# Reading a binder surface against a Pirellulaceae carboxypeptidase regulatory-like domain protein

The target is a carboxypeptidase regulatory-like domain-containing protein from Pirellulaceae, a family of bacteria; the chain used here may be only one domain of it. The binder is a small designed protein of 91 residues.

Target sequence: MNIRPKMSFVTTAGLLFVALVGCGHGPALPDDLPPLTSCKVDVVYKGVPVTEATVTLVPADGKWVGVGMTDQQGQAIIKTQGRYPGVPAGSYAVTVTKYDEQAEPPPTASTPEEDALLEQSAKRMPPRKALVPEKYLKAESSDLKITVTESAVEETLNLQDG

Starting binder sequence: DDDEEFRLPYFTIRLRRSKKRTIEIELRIPPGDAIQVRAYLETPDGKLVRRPEMSVPAKKRKSKEKREAMRRLIDSAVELMDDVDRRLDRQ

Co-folded model of the target and the binder:
Amino acid sequence: MNIRPKMSFVTTAGLLFVALVGCGHGPALPDDLPPLTSCKVDVVYKGVPVTEATVTLVPADGKWVGVGMTDQQGQAIIKTQGRYPGVPAGSYAVTVTKYDEQAEPPPTASTPEEDALLEQSAKRMPPRKALVPEKYLKAESSDLKITVTESAVEETLNLQDG
Amino acid sequence: DDDEEFRLPYFTIRLRRSKKRTIEIELRIPPGDAIQVRAYLETPDGKLVRRPEMSVPAKKRKSKEKREAMRRLIDSAVELMDDVDRRLDRQ
């Protein structure tokens, strides 16, 4: 399964590790998790709430990432690592992703042999049509920012073309 | 200045979370780009329900920090899909 790694083979153990992550959902707080501030984000594009979009708050150090998905009113409740409500105080670059569900899904495997073949292709992420302006898809291109203090935050993101 | 030359382009993890839906997670770590996770929430017959994507910058990090960032992003994707799955069940 490996591409030629020595130390990146540390991620070789990651196959089992990652599978166990999916089963680990204990609420034990990480030792170094800072105090969290409640954070809600409303997403609007062309005057319309953007529903079922993924909102990601990326801190400069990349450590405590906040994530949430917008509901039918376009509101996302942000959770650190998707698990702990709120995010640490700080400044965040914000991404918003939403794709057309009718776009061709990535290939899936029905058997272990088929799965190994797909991994060899290196093309498991087919193009997807974004339903929000492309600049918001990555932290490097997004101009959306949220500053979180110790007080609960509710921020409206008005997405703009261009 | 770390072990970037041993990056895997992607790999896939399948997790059965309920009898109604399955979570599949793809991780991509291109050189010099973002660490990217794409999740798929599917019915047992393979119909896609949701396909969120998350990424964080993959700046030149020490390999220990990079592994931790990958772990955290995968954890976030799994937890987000669990939350979405629960929202769909409440409807």
């Amino acid at each position: 399964m490996n591409i030629r790694p020595k130390m990146s083979f540390v991620t070789t153990a990651g196959l089992l590790f990652v599978a166990l992550v999916g089963c680990g959902h204990g609420p034990a707080l990480p030792d170094d998790l800072p105090p969290l501030t409640s954070c809600k984000v409303d997403v609007v594009y062309k005057g319309v709430p953007v529903t079922e979009a993924t909102v990601t708050l990326v801190p400069a150090d990349g450590k405590w990432v906040g994530v949430g998905m917008t509901d039918q009113q376009g509101q996302a409740i942000i959770k650190t690592q998707g698990r702990y409500p709120g995010v640490p105080a700080g400044s965040y670059a914000v991404t918003v992703t939403k794709y057309d569900e009718q776009a061709e899904p990535p290939p899936t495997a029905s058997t272990p042999e088929e799965d190994a073949l797909l991994e060899q292709s290196a093309k498991r992420m087919p193009p997807r049509k974004a339903l929000v302006p492309e600049k918001y898809l990555k932290a490097e291109s997004s101009d959306l920012k949220i500053t979180v203090t110790e007080s609960a935050v509710e921020e409206t993101l008005n997405l703009q073309d261009g | 200045d770390d072990d970037e030359e041993f990056r895997l382009p992607y790999f896939t993890i399948r997790l059965r979370r309920s009898k109604k839906r399955t979570i599949e997670i793809e991780l991509r770590i291109p050189p010099g780009d973002a660490i990217q996770v794409r999740a798929y929430l599917e019915t047992p017959d393979g119909k896609l329900v949701r396909r969120p994507e998350m990424s964080v910058p993959a700046k030149k990090r020490k390999s220990k920090e990079k592994r931790e960032a990958m772990r955290r992003l995968i954890d976030s994707a799994v937890e987000l899909m669990d939350d979405v799955d629960r929202r769909l069940d409440r409807q």

The site on the target is a sheet edge framed by loops. Its strands offer Glu52, Thr54, Thr56 and Val58, then Val67, Gly68, Met69 and Thr70. Around them lie the loop from Pro59 to Val65, the turn at Gln81, Gly82 and Arg83, and a rim where positive residues (Arg128, Lys138) sit near negative ones (Glu101, Glu140). So the surface has a greasy middle and a charged border.

Every structure and every ranking below comes from computation; nothing here has been measured in a laboratory.

## The fourth strand and the face of the second helix

What does an acid do at the rim, and can a neutral cousin replace it? Consider Tyr10Phe + Glu53Asn. The binder's Tyr10, on the first strand, has no steady contact with the target. Glu53, on the fourth strand, bonds through its backbone to Thr97, and its side chain hydrogen-bonds to Tyr99 and forms a salt bridge with Arg128. The variant ranks far worse than the starting design, which remains the best design so far. The model gives no dependable placement for it, so new contacts cannot be read. Asparagine carries no charge and cannot keep the salt bridge, which may matter, but the two mutations are not separated.

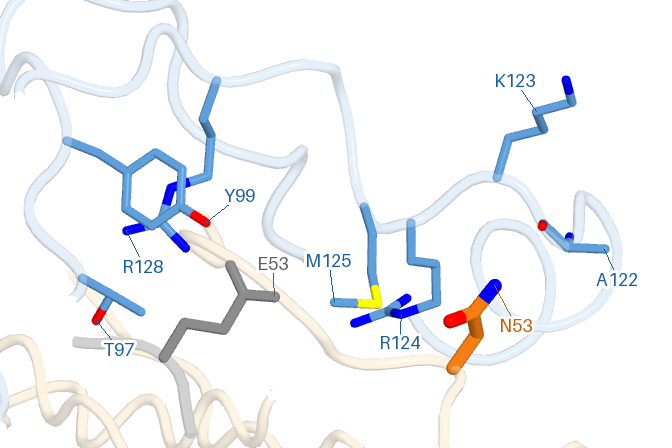
Close-up of Glu53Asn, the variant laid onto the earlier design's pose, with the old side chain gray, the new one orange and target residues, including Thr97, Tyr99 and Arg128, blue. Here and below, any dashes link polar atoms that lie close in one sampled model; the description keeps to bonds found in a majority of the models.

Would a larger, greasier side chain help where the second helix meets the target? Ser76Leu tests this. Ser76 rests against the target's Gln81. The variant is much less likely to bind, by the model, and is set aside. Its pose is again unreliable, but leucine is bulkier than serine and cannot hydrogen-bond through its side chain, so a poor fit beside polar Gln81 is a reasonable guess.

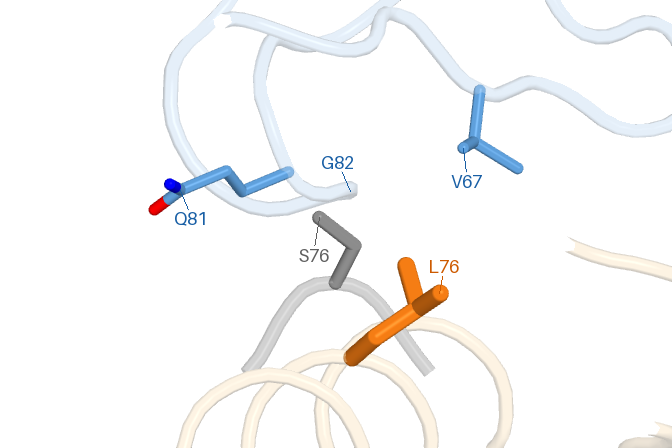
Close-up of Ser76Leu, with Val67, Gln81 and Gly82 of the target.

## The first strand and its surroundings

Can positions without steady target contacts be changed freely? Phe6Glu + Tyr10Ser + Gln36Lys alters three of them, on the first helix, first strand and third strand. The variant ranks lower than the best design so far, which stays unchanged. No trustworthy pose emerges, and the earlier contacts do not explain the drop. Two aromatic side chains are lost together, so neither can be blamed alone.

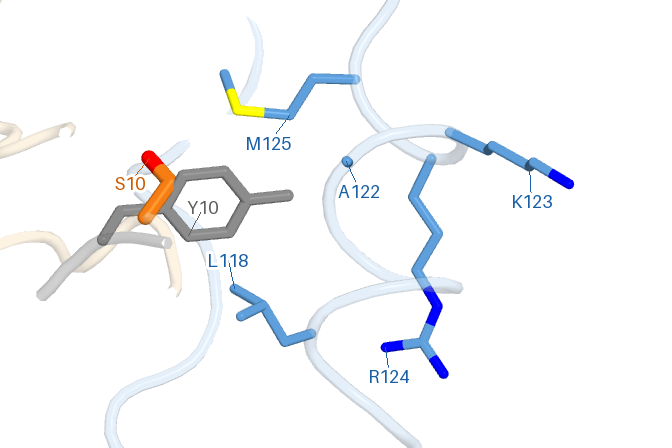
Close-up of Tyr10Ser, with Leu118, Ala122, Lys123, Arg124 and Met125 of the target.

What if a negative charge is placed near the target's Lys138? Pro9Phe + Ser55Asp + Arg71Leu does so through Ser55, on the fourth strand, which only grazes Thr56, Val58, Leu137 and Lys138. Pro9 and Arg71 have no steady contact. The model predicts diminished binding, and the mutations are dropped. With no reliable placement, it is unclear whether Asp55 ever meets Lys138; any attraction there does not make up for the other effects of the trio.

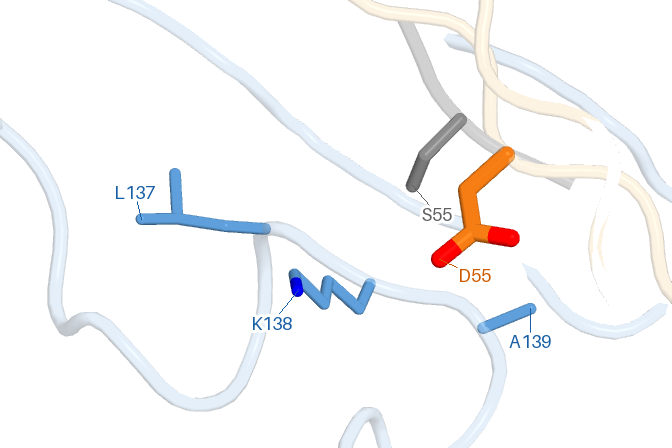
Close-up of Ser55Asp, with Leu137, Lys138 and Ala139 of the target.

And Tyr10 by itself: does its identity matter? Tyr10Lys changes only this residue, still one without a steady contact. The variant ranks worse, so tyrosine stays. The pose is not dependable, but lysine replaces an aromatic ring with a positive charge in the neighborhood of the target's Lys123 and Arg124, a plausible source of repulsion.

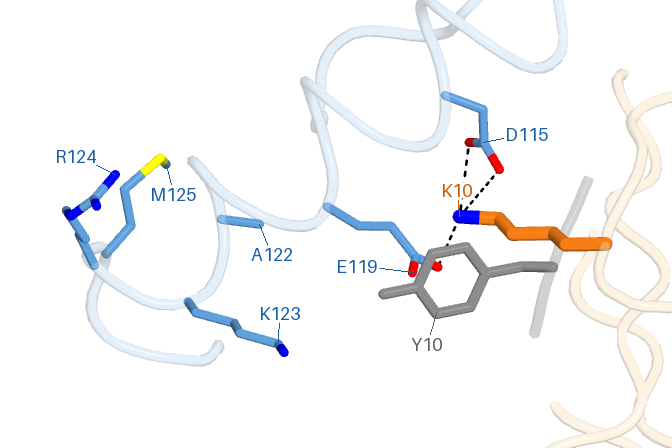
Close-up of Tyr10Lys, with Asp115, Glu119, Ala122, Lys123, Arg124 and Met125 of the target.

## The second helix at the Gln81 to Arg83 turn

Is a salt bridge always worth keeping? Glu79, on the second helix, pairs with the target's Arg83 and also touches Gly82. Glu79Asn removes the charge. The variant ranks far better and becomes the best design so far. Asn79's side chain hydrogen-bonds to the backbone of Gln81 and to Arg83, while still touching Gly82 and Arg83. The pose shifts, and some contacts made by Arg51, Arg72 and Leu80 disappear. A likely reason is that a neutral, polar side chain suits this turn, where backbone groups are available for bonding.

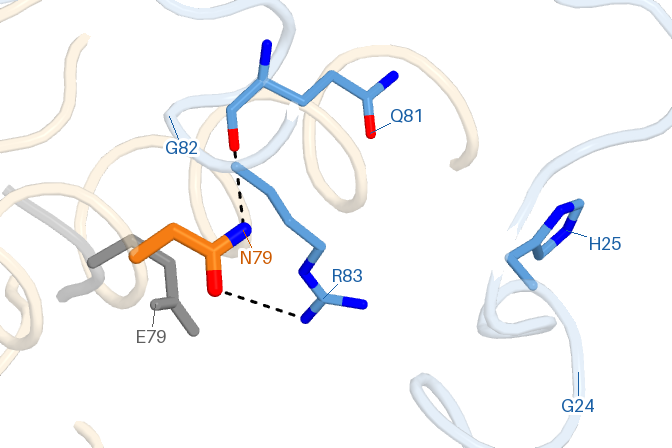
Close-up of Glu79Asn, with Gly24, His25, Gln81, Gly82 and Arg83 of the target.

One turn of helix earlier, could Ser76 take a charge? In the new pose it touches both Val67 and Gln81. Ser76Asp keeps the side chain fairly small but makes it negative. By the model, this variant is much less likely to bind, and serine is retained. No reliable pose shows where Asp76 goes; a charge next to greasy Val67 is probably costly.

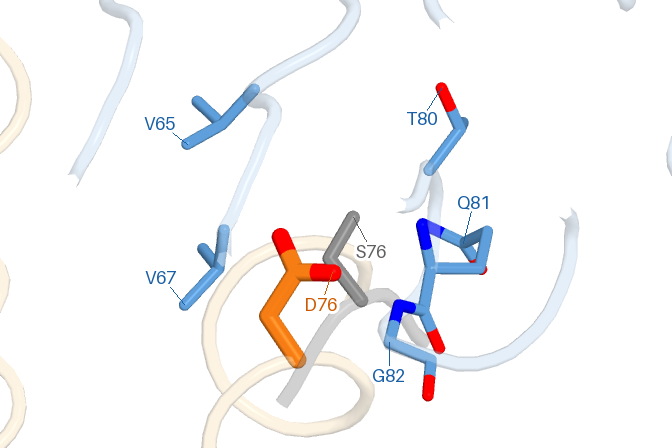
Close-up of Ser76Asp, with Val65, Val67, Thr80, Gln81 and Gly82 of the target.

## The third strand and the loop after it

What can be gained from two positions with no steady contact in the current pose? Ala34Arg + Leu48Ile changes one on the third strand and one in the loop that follows. The pair ranks better and is carried forward as the best design so far. Ile48 now touches Pro105, and Arg51 regains a backbone hydrogen bond to Arg128. Arg34, however, lies against Lys138, a like charge that should not help. The contacts therefore explain the gain only partly, and the two mutations are not tested apart.

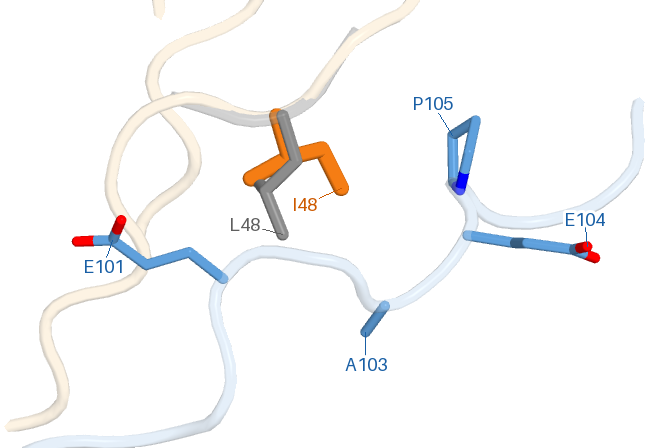
Close-up of Leu48Ile, the old binder laid onto the new pose, with Glu101, Ala103, Glu104 and Pro105 of the target.

## Small side chains at the center and the rim

Now that the surroundings have changed, does leucine fare differently at position 76? Ser76Leu again replaces a serine that touches Val67 and Gln81. The variant ranks lower, and the mutation is not kept. This time the pose is readable: Leu76 reaches Val65, Val67 and Gln81, and Arg72 gains contacts with Gln81, while Arg34 leaves Lys138. More contact does not mean a better ranking; leucine's size may force a less favorable fit.

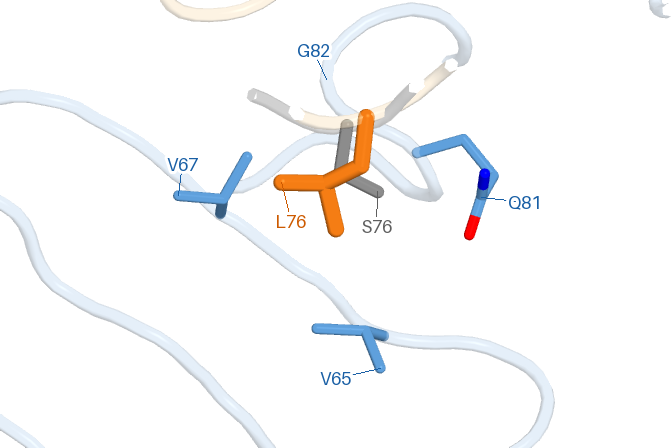
Close-up of Ser76Leu in the newer background, with Val65, Val67, Gln81 and Gly82 of the target.

How much can a single hydroxyl matter at the rim? Ser55 now lightly meets Val58 and Leu137, and Ser55Ala trims it. Binding is predicted to diminish, so Ser55 stays. Ala55 keeps only a slight touch on Val58, and the neighboring Val56 loses its own contact with Val58. Those are small changes, and they do not fully account for the result.

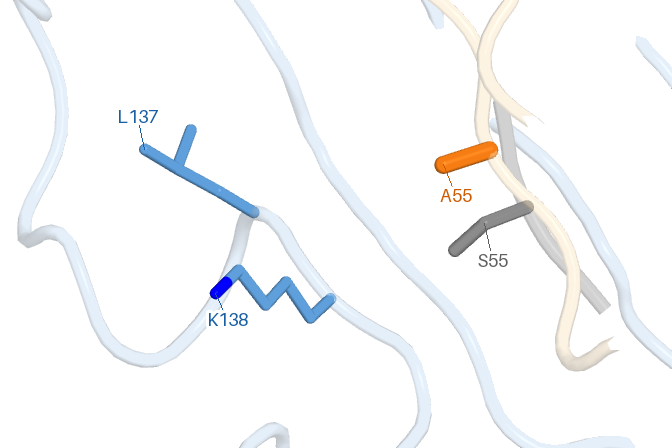
Close-up of Ser55Ala, with Leu137 and Lys138 of the target.

Should an arginine facing an arginine be reversed to an acid? Glu4Gln + Arg38Glu + Gln91Arg makes that swap at Arg38, which touches the target's Arg128 despite the like charge. Glu4 makes no steady contact, and Gln91 only skims Gln72. The variant ranks far worse and goes no further. Glu38 touches Met125 instead of pairing with Arg128. Arg91 does form a salt bridge with Glu52, but Pro52 loses Met69. One new salt bridge evidently does not rescue the trio, and the cause stays unassigned.

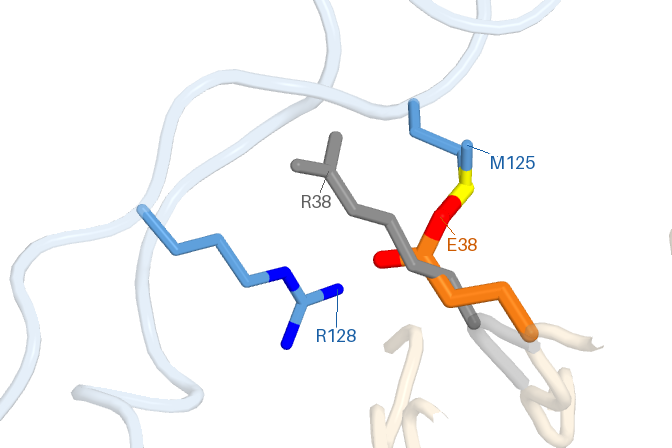
Close-up of Arg38Glu, with Met125 and Arg128 of the target.

If trimming Ser55 does not help, what about enlarging it? Ser55Tyr puts an aromatic ring where serine lightly touches Val58 and Leu137. The model ranks this variant much lower, and serine remains. Tyr55 lies on Lys138, while Arg38 loses Arg128 and Ser76 loses Val67. The likely problem is bulk that displaces the neighbors.

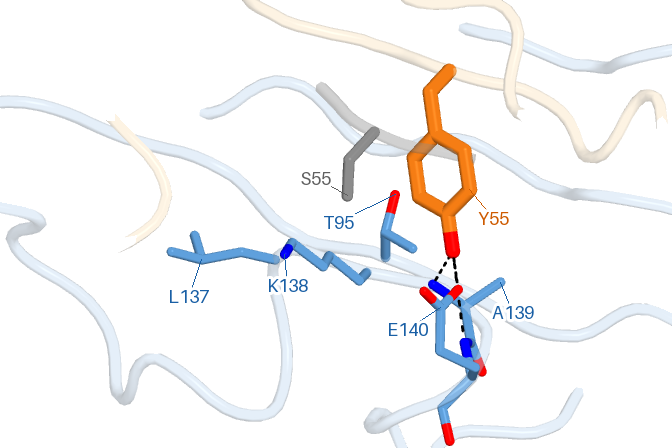
Close-up of Ser55Tyr, with Thr95, Leu137, Lys138, Ala139 and Glu140 of the target.

## The second helix over Thr54 and Met69

Can a greasy contact be exchanged for a partly polar one? Leu80 touches Gly68 and Met69, and Leu80His replaces it with a ring that can hydrogen-bond. The ranking hardly moves, so the mutation is not adopted here. His80 bonds to Thr54 and touches Val67, Gly68 and Met69. Perhaps this new polar contact merely balances the loss of leucine's greasy surface.

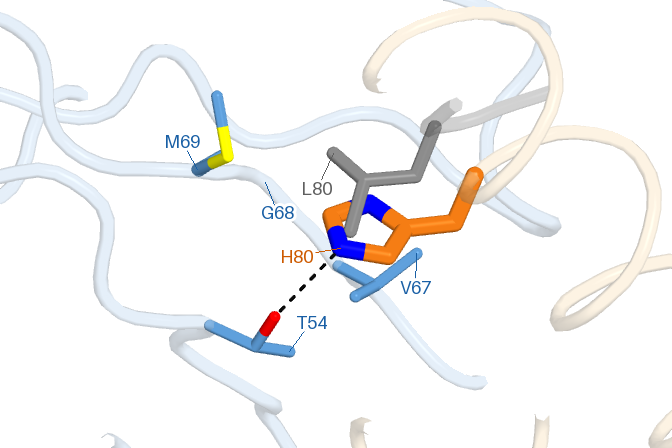
Close-up of Leu80His, with Thr54, Val67, Gly68 and Met69 of the target.

Does the same histidine behave differently with smaller neighbors? Pro52Ala + Ser76Ala + Leu80His surrounds it with two alanines. Before the change, Pro52 touches Thr54 and Met69, Ser76 touches Val67 and Gln81, and Leu80 touches Gly68 and Met69. The combination is predicted to boost binding and becomes the best design so far. Ala52 keeps Thr54, Ala76 keeps Gln81, and His80 repeats its bond to Thr54. Val56 and Pro57 now reach Gly62, and Arg51 reaches Tyr99. Since histidine alone leaves the ranking level, the gain depends on one or both alanines, perhaps because they give the helix and strand room to settle.

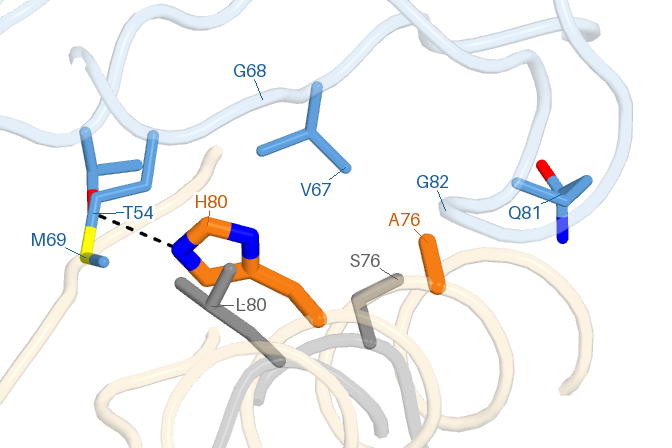
Close-up of Leu80His and Ser76Ala, with Thr54, Val67, Gly68, Met69, Gln81 and Gly82 of the target.

## Positions away from the target

What happens when the mutations fall outside the contact surface? Arg7Phe + Thr12Gln + Glu42Leu changes three residues without steady target contacts. The variant ranks level with the best design so far, which is kept. None of the new side chains gains a steady contact, though Asp83 forms a salt bridge with Lys79 as the pose shifts. Distance from the target is the simplest explanation.

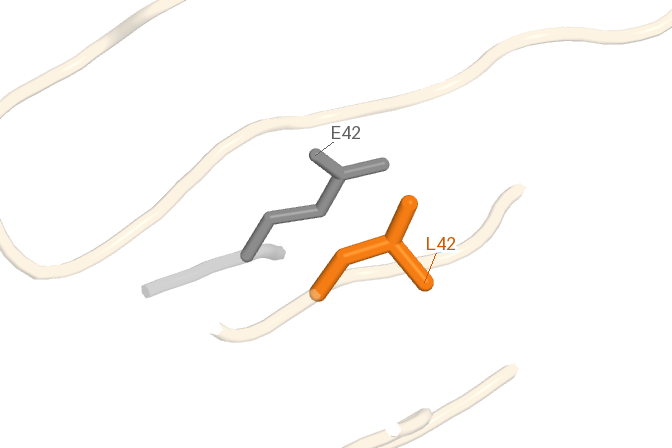
Close-up of Glu42Leu, with no target residue close enough to be drawn.

Could opposing effects be hiding inside that trio? Thr12Gln alone exchanges one polar residue for a longer one, again without a steady contact. It makes no real difference to the ranking, and threonine stays. Gln12 still does not reach the target.

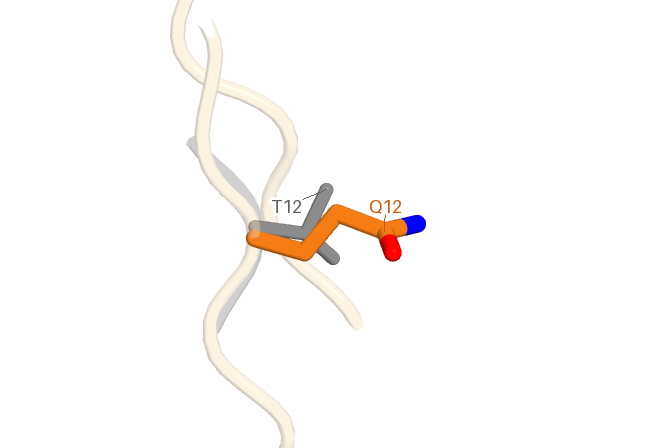
Close-up of Thr12Gln, with no target residue close enough to be drawn.

And Arg7Phe alone, which trades a positive charge for an aromatic ring? Arg7 has no steady contact to lose. The variant is about as likely to bind, by the model, and arginine is kept. Phe7 gains no steady contact either, although Arg72 now touches Gln81.

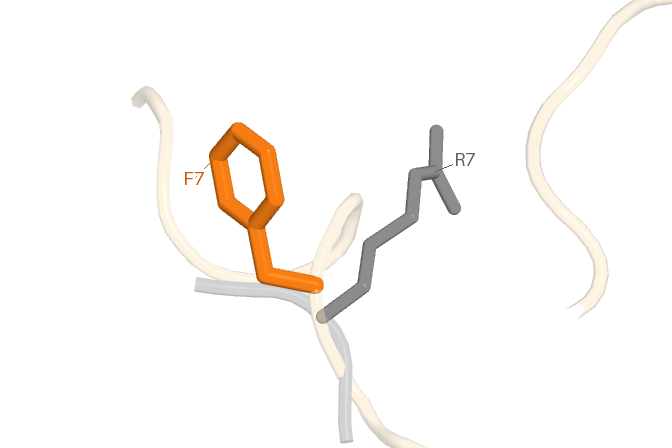
Close-up of Arg7Phe, with no target residue close enough to be drawn.

## The finished interface

The overall best is the design carrying Ala34Arg + Leu48Ile + Pro52Ala + Ser76Ala + Glu79Asn + Leu80His. It ranks far better than the start.

Final binder sequence: DDDEEFRLPYFTIRLRRSKKRTIEIELRIPPGDRIQVRAYLETPDGKIVRRAEMSVPAKKRKSKEKREAMRRLIDAAVNHMDDVDRRLDRQ

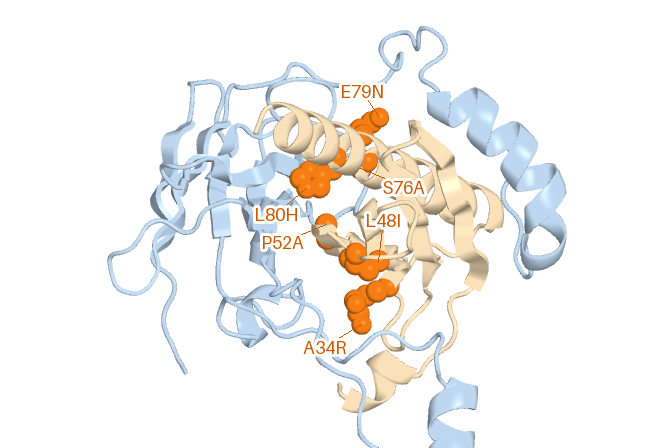
The whole final complex, target pale blue and binder pale orange, with the side chains that differ from the start as orange spheres.

What, then, does this target want from a binder? The predictions favor a second helix that lies closely over the Val67 to Met69 strand and the Gln81 turn. Position 79 favors a neutral, polar side chain; asparagine bonds to the backbone of Gln81. Position 76 appears to want something small and uncharged: leucine and aspartate both rank lower, while alanine succeeds in company. Histidine at 80 can bond to Thr54, but its benefit appears only alongside Pro52Ala and Ser76Ala.

On the fourth strand, Ser55 is best left alone, since smaller and larger replacements both rank lower. Glu53 probably deserves its charge opposite Arg128, though its only test also changes Tyr10. Arg50 and Arg51 form modelled salt bridges with Glu52 and Glu101, which suggests keeping positive charge there, but neither is tested. Tyr10 should not become lysine. Arg34 ends in a salt bridge with Glu140, yet its own contribution is unproven.

The predictions advise against bulk at 55 and 76, against charge at 76, and against assuming that added contacts or salt bridges must help. Changes at positions 7 and 12 have little predicted effect, so effort is better spent where the binder meets the target.